# Editing a nanobody against RNA polymerase subunit sigma-24

The surface this nanobody covered on RNA polymerase subunit sigma-24 was mostly helical and lay near the target's N-terminus. It combined a hydrophobic patch of phenylalanine, leucine and alanine side chains with polar and charged neighbors. Nothing here was measured: every structure and outcome came from a prediction model.

Target sequence: MSRRHEEFEEFARTRTPQLYRSAWMLCGDAHRAEDLVQDTLAKVFVRWHRPLGGGIDNPAAYAHTALVRTYISAQRRRSNHERPTEHLPEQAATGAEHPEGAATRLTLAAALEQLAPLDRAVLVMRYLDDTSVADTAAALGVSGQAVRNRTLRALDRLRAVLGTSLDDLIESGGS

Starting nanobody: QVQLQESGGGLVQPGGSLRLSCAASGTGSNMFFMGWYRQAPGKERELVASILGESLRKYAESVEGRFTISRDNVKNTLYLQMNSLKPEDTAMYYCRDFISESWGQGTQVTVSS

In silico complex, binder last:
Amino acid sequence: MSRRHEEFEEFARTRTPQLYRSAWMLCGDAHRAEDLVQDTLAKVFVRWHRPLGGGIDNPAAYAHTALVRTYISAQRRRSNHERPTEHLPEQAATGAEHPEGAATRLTLAAALEQLAPLDRAVLVMRYLDDTSVADTAAALGVSGQAVRNRTLRALDRLRAVLGTSLDDLIESGGS
Amino acid sequence: QVQLQESGGGLVQPGGSLRLSCAASGTGSNMFFMGWYRQAPGKERELVASILGESLRKYAESVEGRFTISRDNVKNTLYLQMNSLKPEDTAMYYCRDFISESWGQGTQVTVSS
């Protein structure tokens, strides 16, 4: 194994929990989230080892951008080839009783499934991955104003459906 | 160009064991980031296990504790040891090289009494 392979392995070890959290929020399904993370890491690996392209200035940001782009591409293929099937986590099926933390987390997944994939991607990049408006716009191929407008509308939809702030749901999901 | 060939599938009773093998060949062999997927009829192909580098192994929750992924760099072969097999493990199993995006042709595992 080369030294660059060892460096990539350590990067993957360190970044995978954050990539998986973002993938879970995008996909709402553990298997699809795992696939998305694996495909993303493979794409980062190819860029990491590009002989003439130089190094990656910010590998974490590159990885999170690659995650979201891979998600959007996969979603466009799904809408072209299969009937939309909204898979909720099994936990959502058991959410008839609401212990506050667990039921809210399951409800967040269900609420995010109501957003278009691009709106989900904007929220994940802006609030979970902490990506700037400009970088989000570049990653998704939209204008900065579109990022801001989609962010505001998506947050309003989530608040209307959930009755609480997105920050509470995303950050408290880890405790 | 990486070529992958799976073997070791078959019919087994519940509670039984199988070891799948995936022989990798081709120039620039890159066993660094490999995985096993499975696809049951009418379902999407799903990740079962992956290995990245020397130490990063990940398993689907449904197989954790029962399946073990391993790699033999001398033989250029990826393995999946499957113990305590259940009927729901019945699927076509595929080897994947994540870096080259190559797939094997698959090997059938059938768990039934």

Residues are numbered sequentially along each chain, without an antibody numbering scheme. All substitutions were in the nanobody, and each step was compared with the parent sequence, the best design up to that point.

## Step 1: Phe32Leu + Gly53Asn

Phe32 in CDR1 packed against target Met1, His5, Phe8 and Phe45, while Gly53 in CDR2 grazed target Glu9. The pair ranked far lower, and the model could not place the nanobody reliably. A lost aromatic ring or crowding at position 53 could have been responsible.

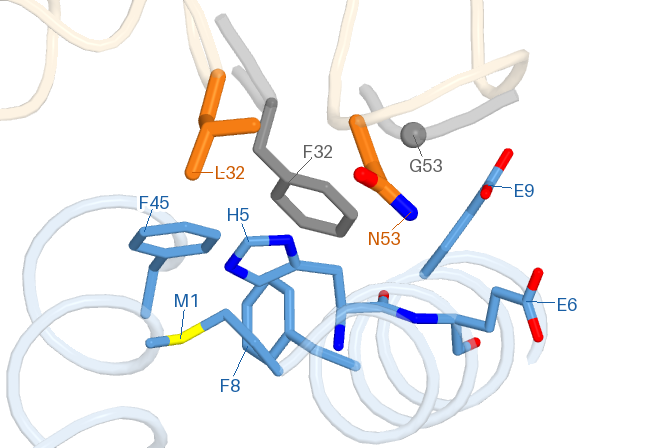
Phe32Leu + Gly53Asn near target Met1, His5, Phe8, Glu9 and Phe45, with old side chains gray, new ones orange and target residues blue. These views use one predicted model apiece and draw its polar contacts as dashes; a bond that most other predictions lack is treated as absent in the text.

## Step 2: Asn30Thr + Phe33Tyr

In CDR1, Asn30 brushed target Phe45, and Phe33 rested on target Gln38, Leu41 and Ala42. The calculation strongly disfavored this variant. It gave no dependable complex, so the contacts could not explain the result or single out either change.

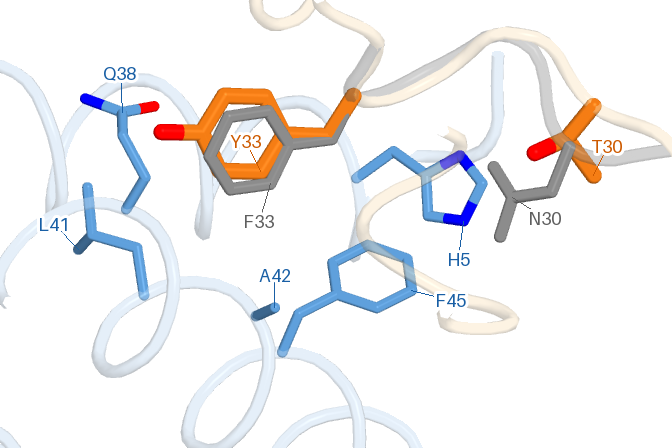
Asn30Thr + Phe33Tyr, overlaid on the parent's pose, near target Gln38, Leu41, Ala42 and Phe45.

## Step 3: Leu52Phe + Phe98Tyr + Ile99Phe

Leu52 in CDR2 lay against target Phe8, Glu9 and Ala12. In CDR3, Phe98 met target Gln38, and Ile99 covered target Ala42 and Phe45. Predicted affinity fell sharply, and the binding position became uncertain. All three side chains had grown, perhaps beyond the room available.

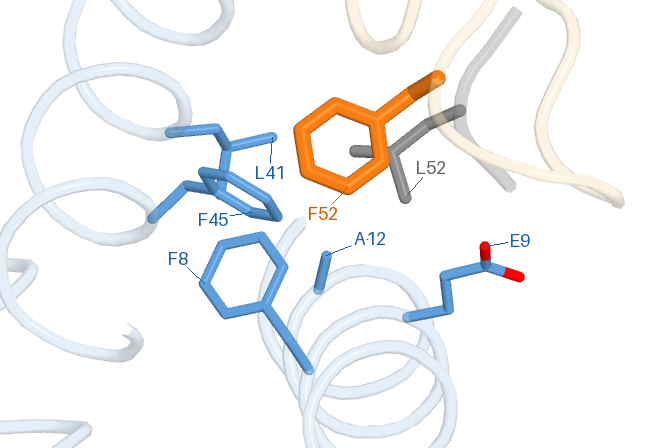
Leu52Phe beside target Phe8, Glu9, Ala12, Leu41 and Phe45.

## Step 4: Phe33Leu

This step changed only the ring resting on target Gln38, Leu41 and Ala42. The variant ranked higher and became the parent sequence. Leu33 kept Leu41 and Ala42 but gave up Gln38, as did the nanobody's Leu47. Leucine apparently sufficed for this hydrophobic spot, though the contacts did not explain the gain.

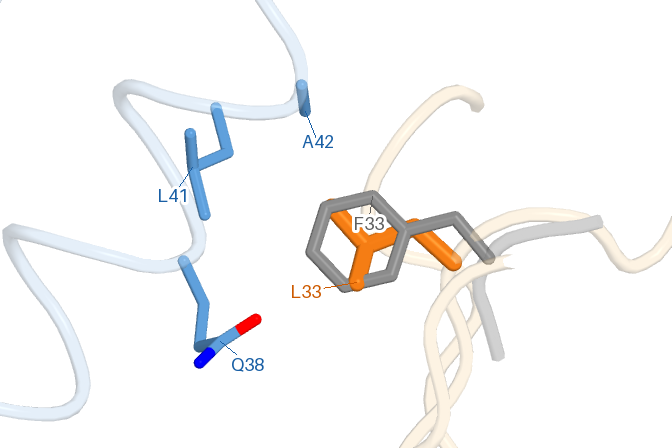
Phe33Leu with target Gln38, Leu41 and Ala42.

## Step 5: Leu56Phe + Glu101Thr

Leu56 in CDR2 packed against target Glu9, Ala12 and Arg13, and Glu101 in CDR3 only skimmed target Lys43. Predicted affinity rose, and both substitutions were carried forward.

Phe56 kept the old contacts, reached target Thr16 and made a backbone hydrogen bond to Glu9. Nearby, the nanobody's Ser55 picked up a hydrogen bond to Arg13, and its Lys58 settled against Thr16. Thr101 had no lasting partner. Broader coverage of the helix by the ring was a plausible cause, but neither change was tested alone.

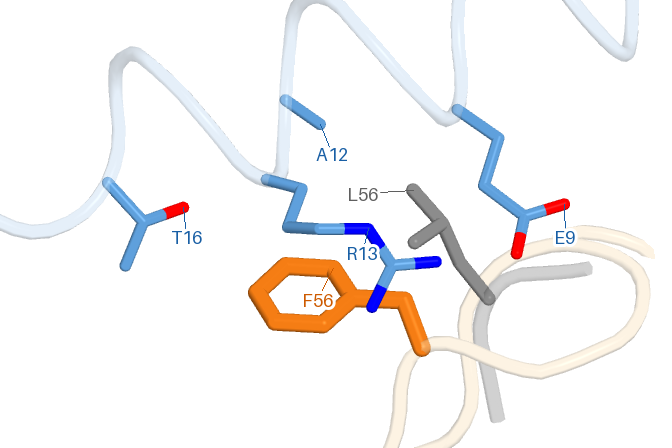
Leu56Phe along target Glu9, Ala12, Arg13 and Thr16.

## Step 6: Ser55Gly + Lys58Met + Ile99Lys

Ser55 hydrogen-bonded to target Glu9 and Arg13, Lys58 leaned on target Thr16, and Ile99 touched target Phase45's ring. The combination was predicted to be very harmful and yielded no trustworthy placement. It both removed a bonding hydroxyl and put a charge beside a hydrophobic patch, either of which could have been costly.

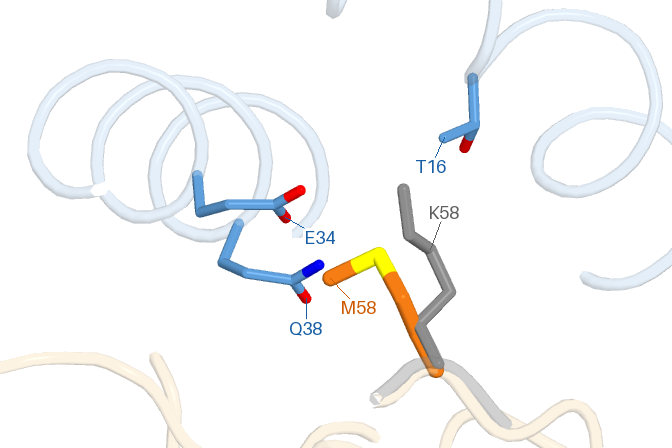
Lys58Met, overlaid on the parent's pose, near target Thr16, Glu34 and Gln38.

## Step 7: Ile99Lys

Here the isoleucine against target Phe45 was replaced on its own. The design ranked far worse, again without a reliable complex. This substitution was therefore enough to produce a failure like that of step 6, probably because a charged amine is expensive to bury against a nonpolar surface.

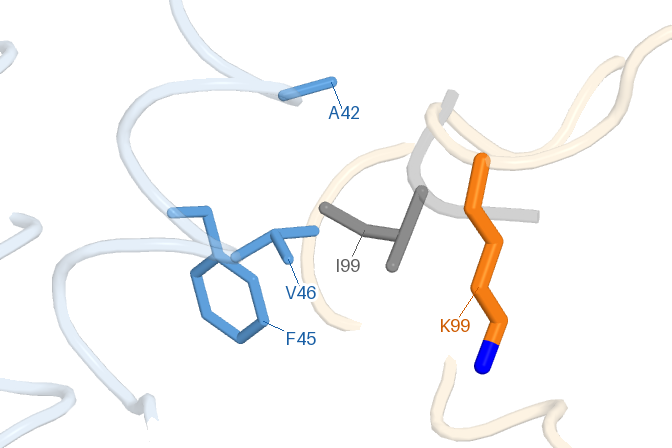
Ile99Lys, overlaid on the parent's pose, near target Ala42, Phe45 and Val46.

## Step 8: Leu33Ile + Gly53Ile + Ser55Asn

Leu33 sat on target Leu41 and Ala42, Gly53 lay at the edge of target Glu9, and Ser55 bonded to Glu9 and target Arg13. The trio ranked much lower, and the model settled on no convincing arrangement. Added bulk at positions 53 and 55 may have disturbed CDR2, although the branching change at 33 could also have mattered.

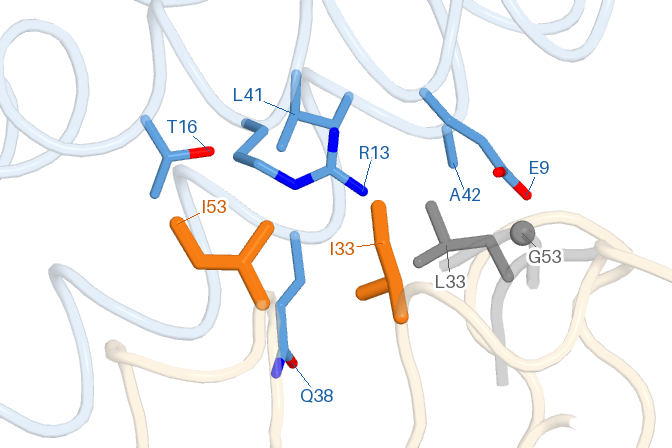
Leu33Ile + Gly53Ile with target Glu9, Arg13, Gln38, Leu41 and Ala42.

## Step 9: Leu33Phe + Lys58Met + Phe98His

Leu33 contacted target Leu41 and Ala42, Lys58 contacted target Thr16, and Phe98 contacted target Gln38. The calculation favored this set, which became the new parent sequence.

The restored Phe33 regained Gln38, His98 also packed there, and Met58 made only glancing contact with Gln38 and Leu41. The framework's Tyr37 lost its hydrogen bond and packing with target Asp35. Histidine's polar ring may have suited the glutamine better, but the credit could not be divided. Since leucine had won at position 33 earlier, phenylalanine's return was not necessarily the helpful part.

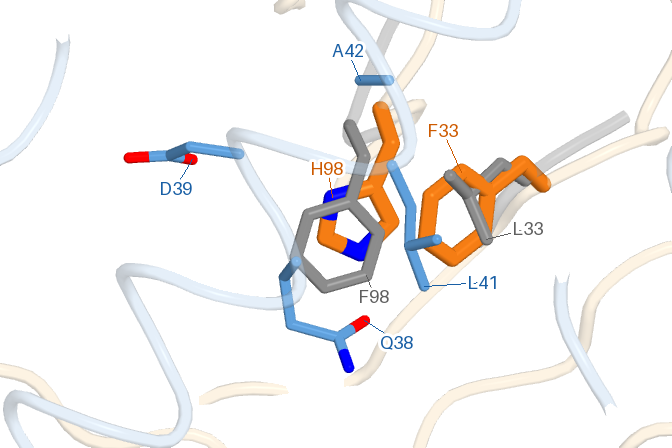
Leu33Phe + Phe98His around target Gln38, Asp39, Leu41 and Ala42.

## Step 10: Gly53Ser + Ser55Leu + Ile99Thr

Gly53 lightly touched target Met1 and Glu9, Ser55 bonded to target Glu9 and Arg13, and Ile99 packed against target Ala42 and Phe45. Predicted affinity dropped steeply.

Ser53 gained a hydrogen bond to Glu9, but Leu55 lost the old serine's bonds, and Thr99 kept only Phe45. The nanobody's Leu52 also came off Glu9 and Ala12, and its Glu54 left Met1. The new bond seemingly could not offset a general loosening of CDR2.

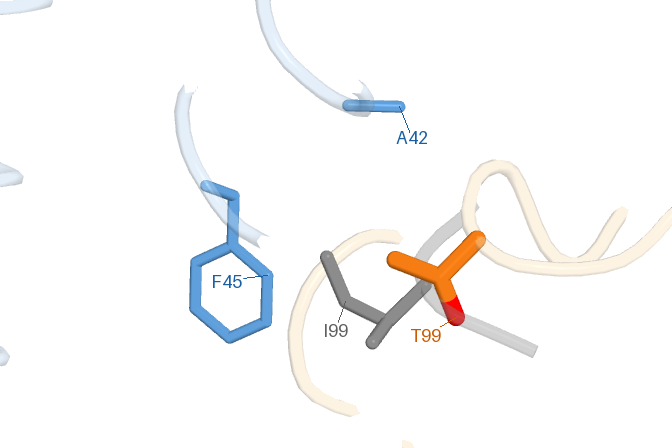
Ile99Thr next to target Ala42 and Phe45.

## Step 11: Leu52Ile + Gly53Pro

Leu52 fitted against target Phe8, Glu9 and Ala12, with Gly53 just reaching target Met1 and Glu9. This pair was heavily disfavored by the calculation and could not be positioned with confidence. Isoleucine and proline both restrict the backbone, so the loop may have been unable to keep its shape.

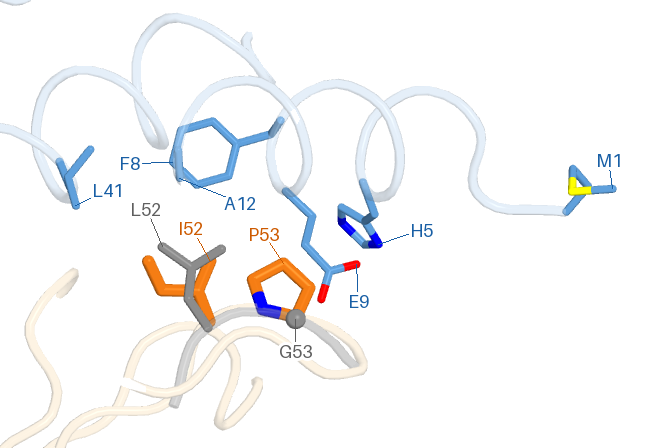
Leu52Ile + Gly53Pro near target Met1, Phe8, Glu9 and Ala12.

## Step 12: Gly53Arg + Phe56Trp + Met58Ser

Gly53 bordered target Met1 and Glu9, and Met58 brushed target Gln38 and Leu41. Phe56 covered target Ala12, Arg13 and Thr16, with its backbone bonded to Glu9. The variant ranked far worse, leaving no credible complex to inspect. Arginine and tryptophan may have overcrowded CDR2, despite the acidic partner available to the arginine.

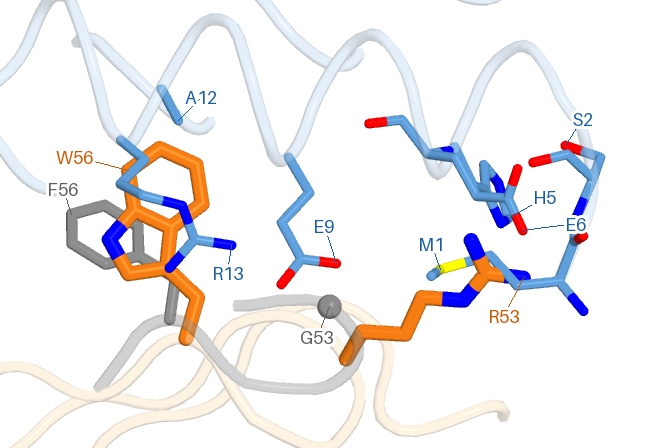
Gly53Arg + Phe56Trp, overlaid on the parent's pose, near target Met1, His5, Glu6, Glu9, Ala12 and Arg13.

## Step 13: Phe32Leu + Met58Phe

Phe32 spanned target Met1, His5, Phe8 and Phe45, whereas Met58 hardly reached target Gln38 and Leu41. The pair ranked lower.

Leu32 retained only His5, and Phe58 packed against target Glu34. The nanobody's Phe56 gained packing on Glu9, while its Leu52 lost Ala12. As may have happened in step 1, leucine was probably too small to bridge the target's two phenylalanines.

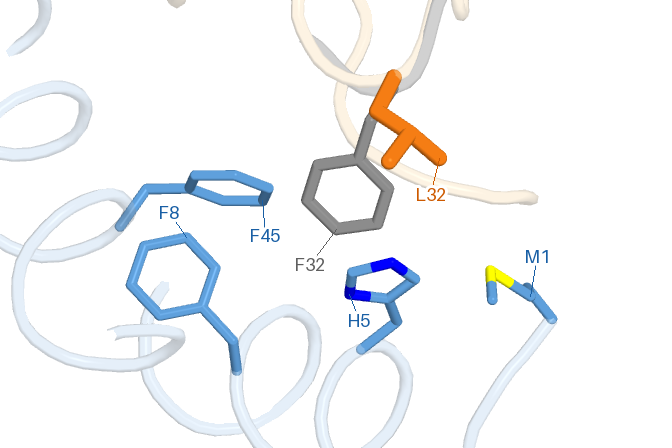
Phe32Leu among target Met1, His5, Phe8 and Phe45.

## Step 14: Met58Lys + His98Ile + Ile99Leu

Met58 lay loosely by target Gln38 and Leu41, His98 packed against Gln38, and Ile99 sat on target Ala42 and Phe45. Together the changes were predicted to be harmful.

Lys58 touched target Thr16 and formed a salt bridge with target Glu34, which the nanobody's Leu47 now also met. Leu99 preserved the isoleucine's contacts. However, Ile98 only grazed Gln38 and Ala42, and the nanobody's Ser50 lost its hydrogen bond to Gln38. Poorer contact around that glutamine may have outweighed the salt bridge.

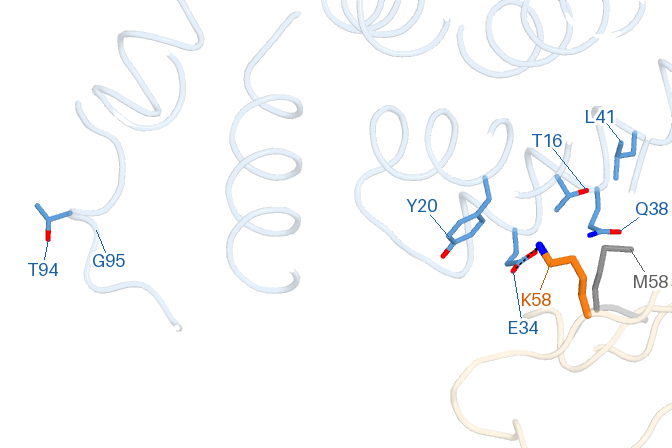
Met58Lys near target Thr16, Glu34, Gln38 and Leu41.

## Step 15: Phe33Gly

This substitution removed the side chain lying on target Gln38, Leu41 and Ala42. Predicted affinity fell a long way, and the nanobody shifted on the target.

Gly33 scarcely reached Ala42. The nanobody's Phe32 lost Phe8, its Leu52 moved from Glu9 and Ala12 to Leu41, and its Glu44 ended up near the like-charged target Asp29. Bulk at position 33 appeared to hold the wider interface in register.

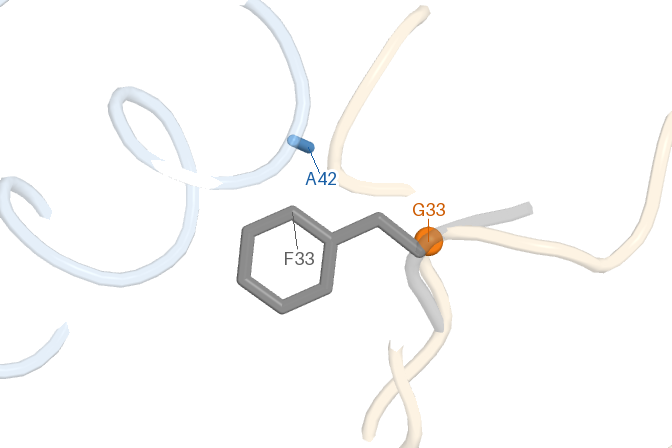
Phe33Gly near target Ala42, with the old binder overlaid on the new pose.

## Step 16: Phe33Tyr + Ile99Val

Phe33 rested on target Gln38, Leu41 and Ala42, and Ile99 on target Ala42 and Phe45. The pair was predicted to be harmless, ranking about level with the parent sequence, which was retained.

Tyr33 kept Leu41 and Ala42 and hydrogen-bonded to both the side chain and backbone of Gln38. Val99 held only Phe45. The nanobody's Leu47 and Glu61 gained backbone hydrogen bonds to target Asp35 and Glu34, respectively. These gains may have balanced the lost packing. Tyrosine's acceptance here suggested that step 2 had failed through Asn30Thr or the different surrounding sequence.

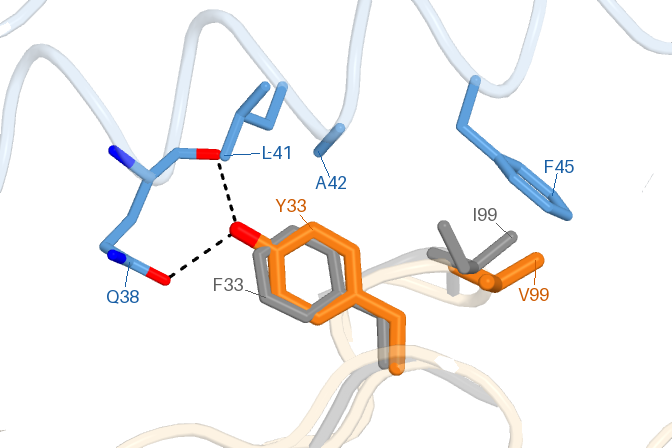
Phe33Tyr + Ile99Val with target Gln38, Leu41, Ala42 and Phe45.

## The final design

The best design came from step 9 and differed from the start by Leu56Phe + Lys58Met + Phe98His + Glu101Thr. It ranked far better than the starting nanobody, with a confidently modelled interface.

Final nanobody: QVQLQESGGGLVQPGGSLRLSCAASGTGSNMFFMGWYRQAPGKERELVASILGESFRMYAESVEGRFTISRDNVKNTLYLQMNSLKPEDTAMYYCRDHISTSWGQGTQVTVSS

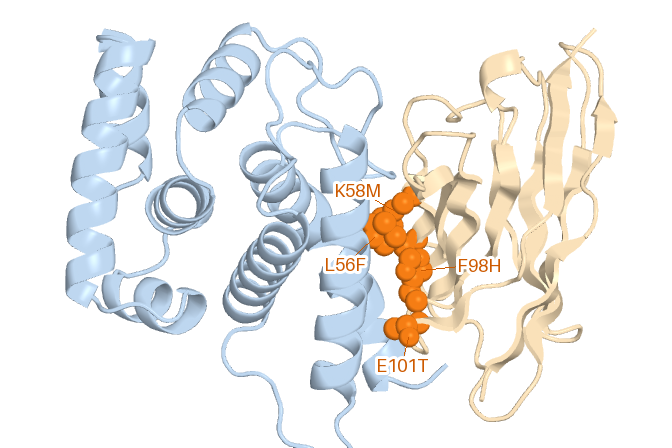
The final complex, with the target pale blue, the nanobody pale orange and side chains that differ from the start as orange spheres.

## What this target wants from a binder

The predictions favored firm coverage of the target's Phe8, Leu41, Ala42 and Phe45. That meant phenylalanine at nanobody position 32, a substantial side chain at 33 (phenylalanine, leucine or, in one setting, tyrosine) and an aliphatic residue such as isoleucine at 99. The clearest things to avoid, each tested alone, were glycine at 33 and lysine at 99.

Along the target helix from Glu9 to Thr16, the favored CDR2 had Leu52 and Phe56 for packing, Ser55 for hydrogen bonds and glycine at 53. Every variant that altered position 52, 53 or 55 ranked far lower, though always with other changes present.

On the polar side, the best model surrounded target Gln38 with the nanobody's Phe33, Leu47, Ser50 and His98. It also paired nanobody Arg96 with target Asp39, Glu44 with target Arg32 and Arg78, and Glu46 with target His31, though these pairings were never tested directly. The calculation did not favor a new hydrogen bond or salt bridge when it came with lost packing and lost bonds elsewhere.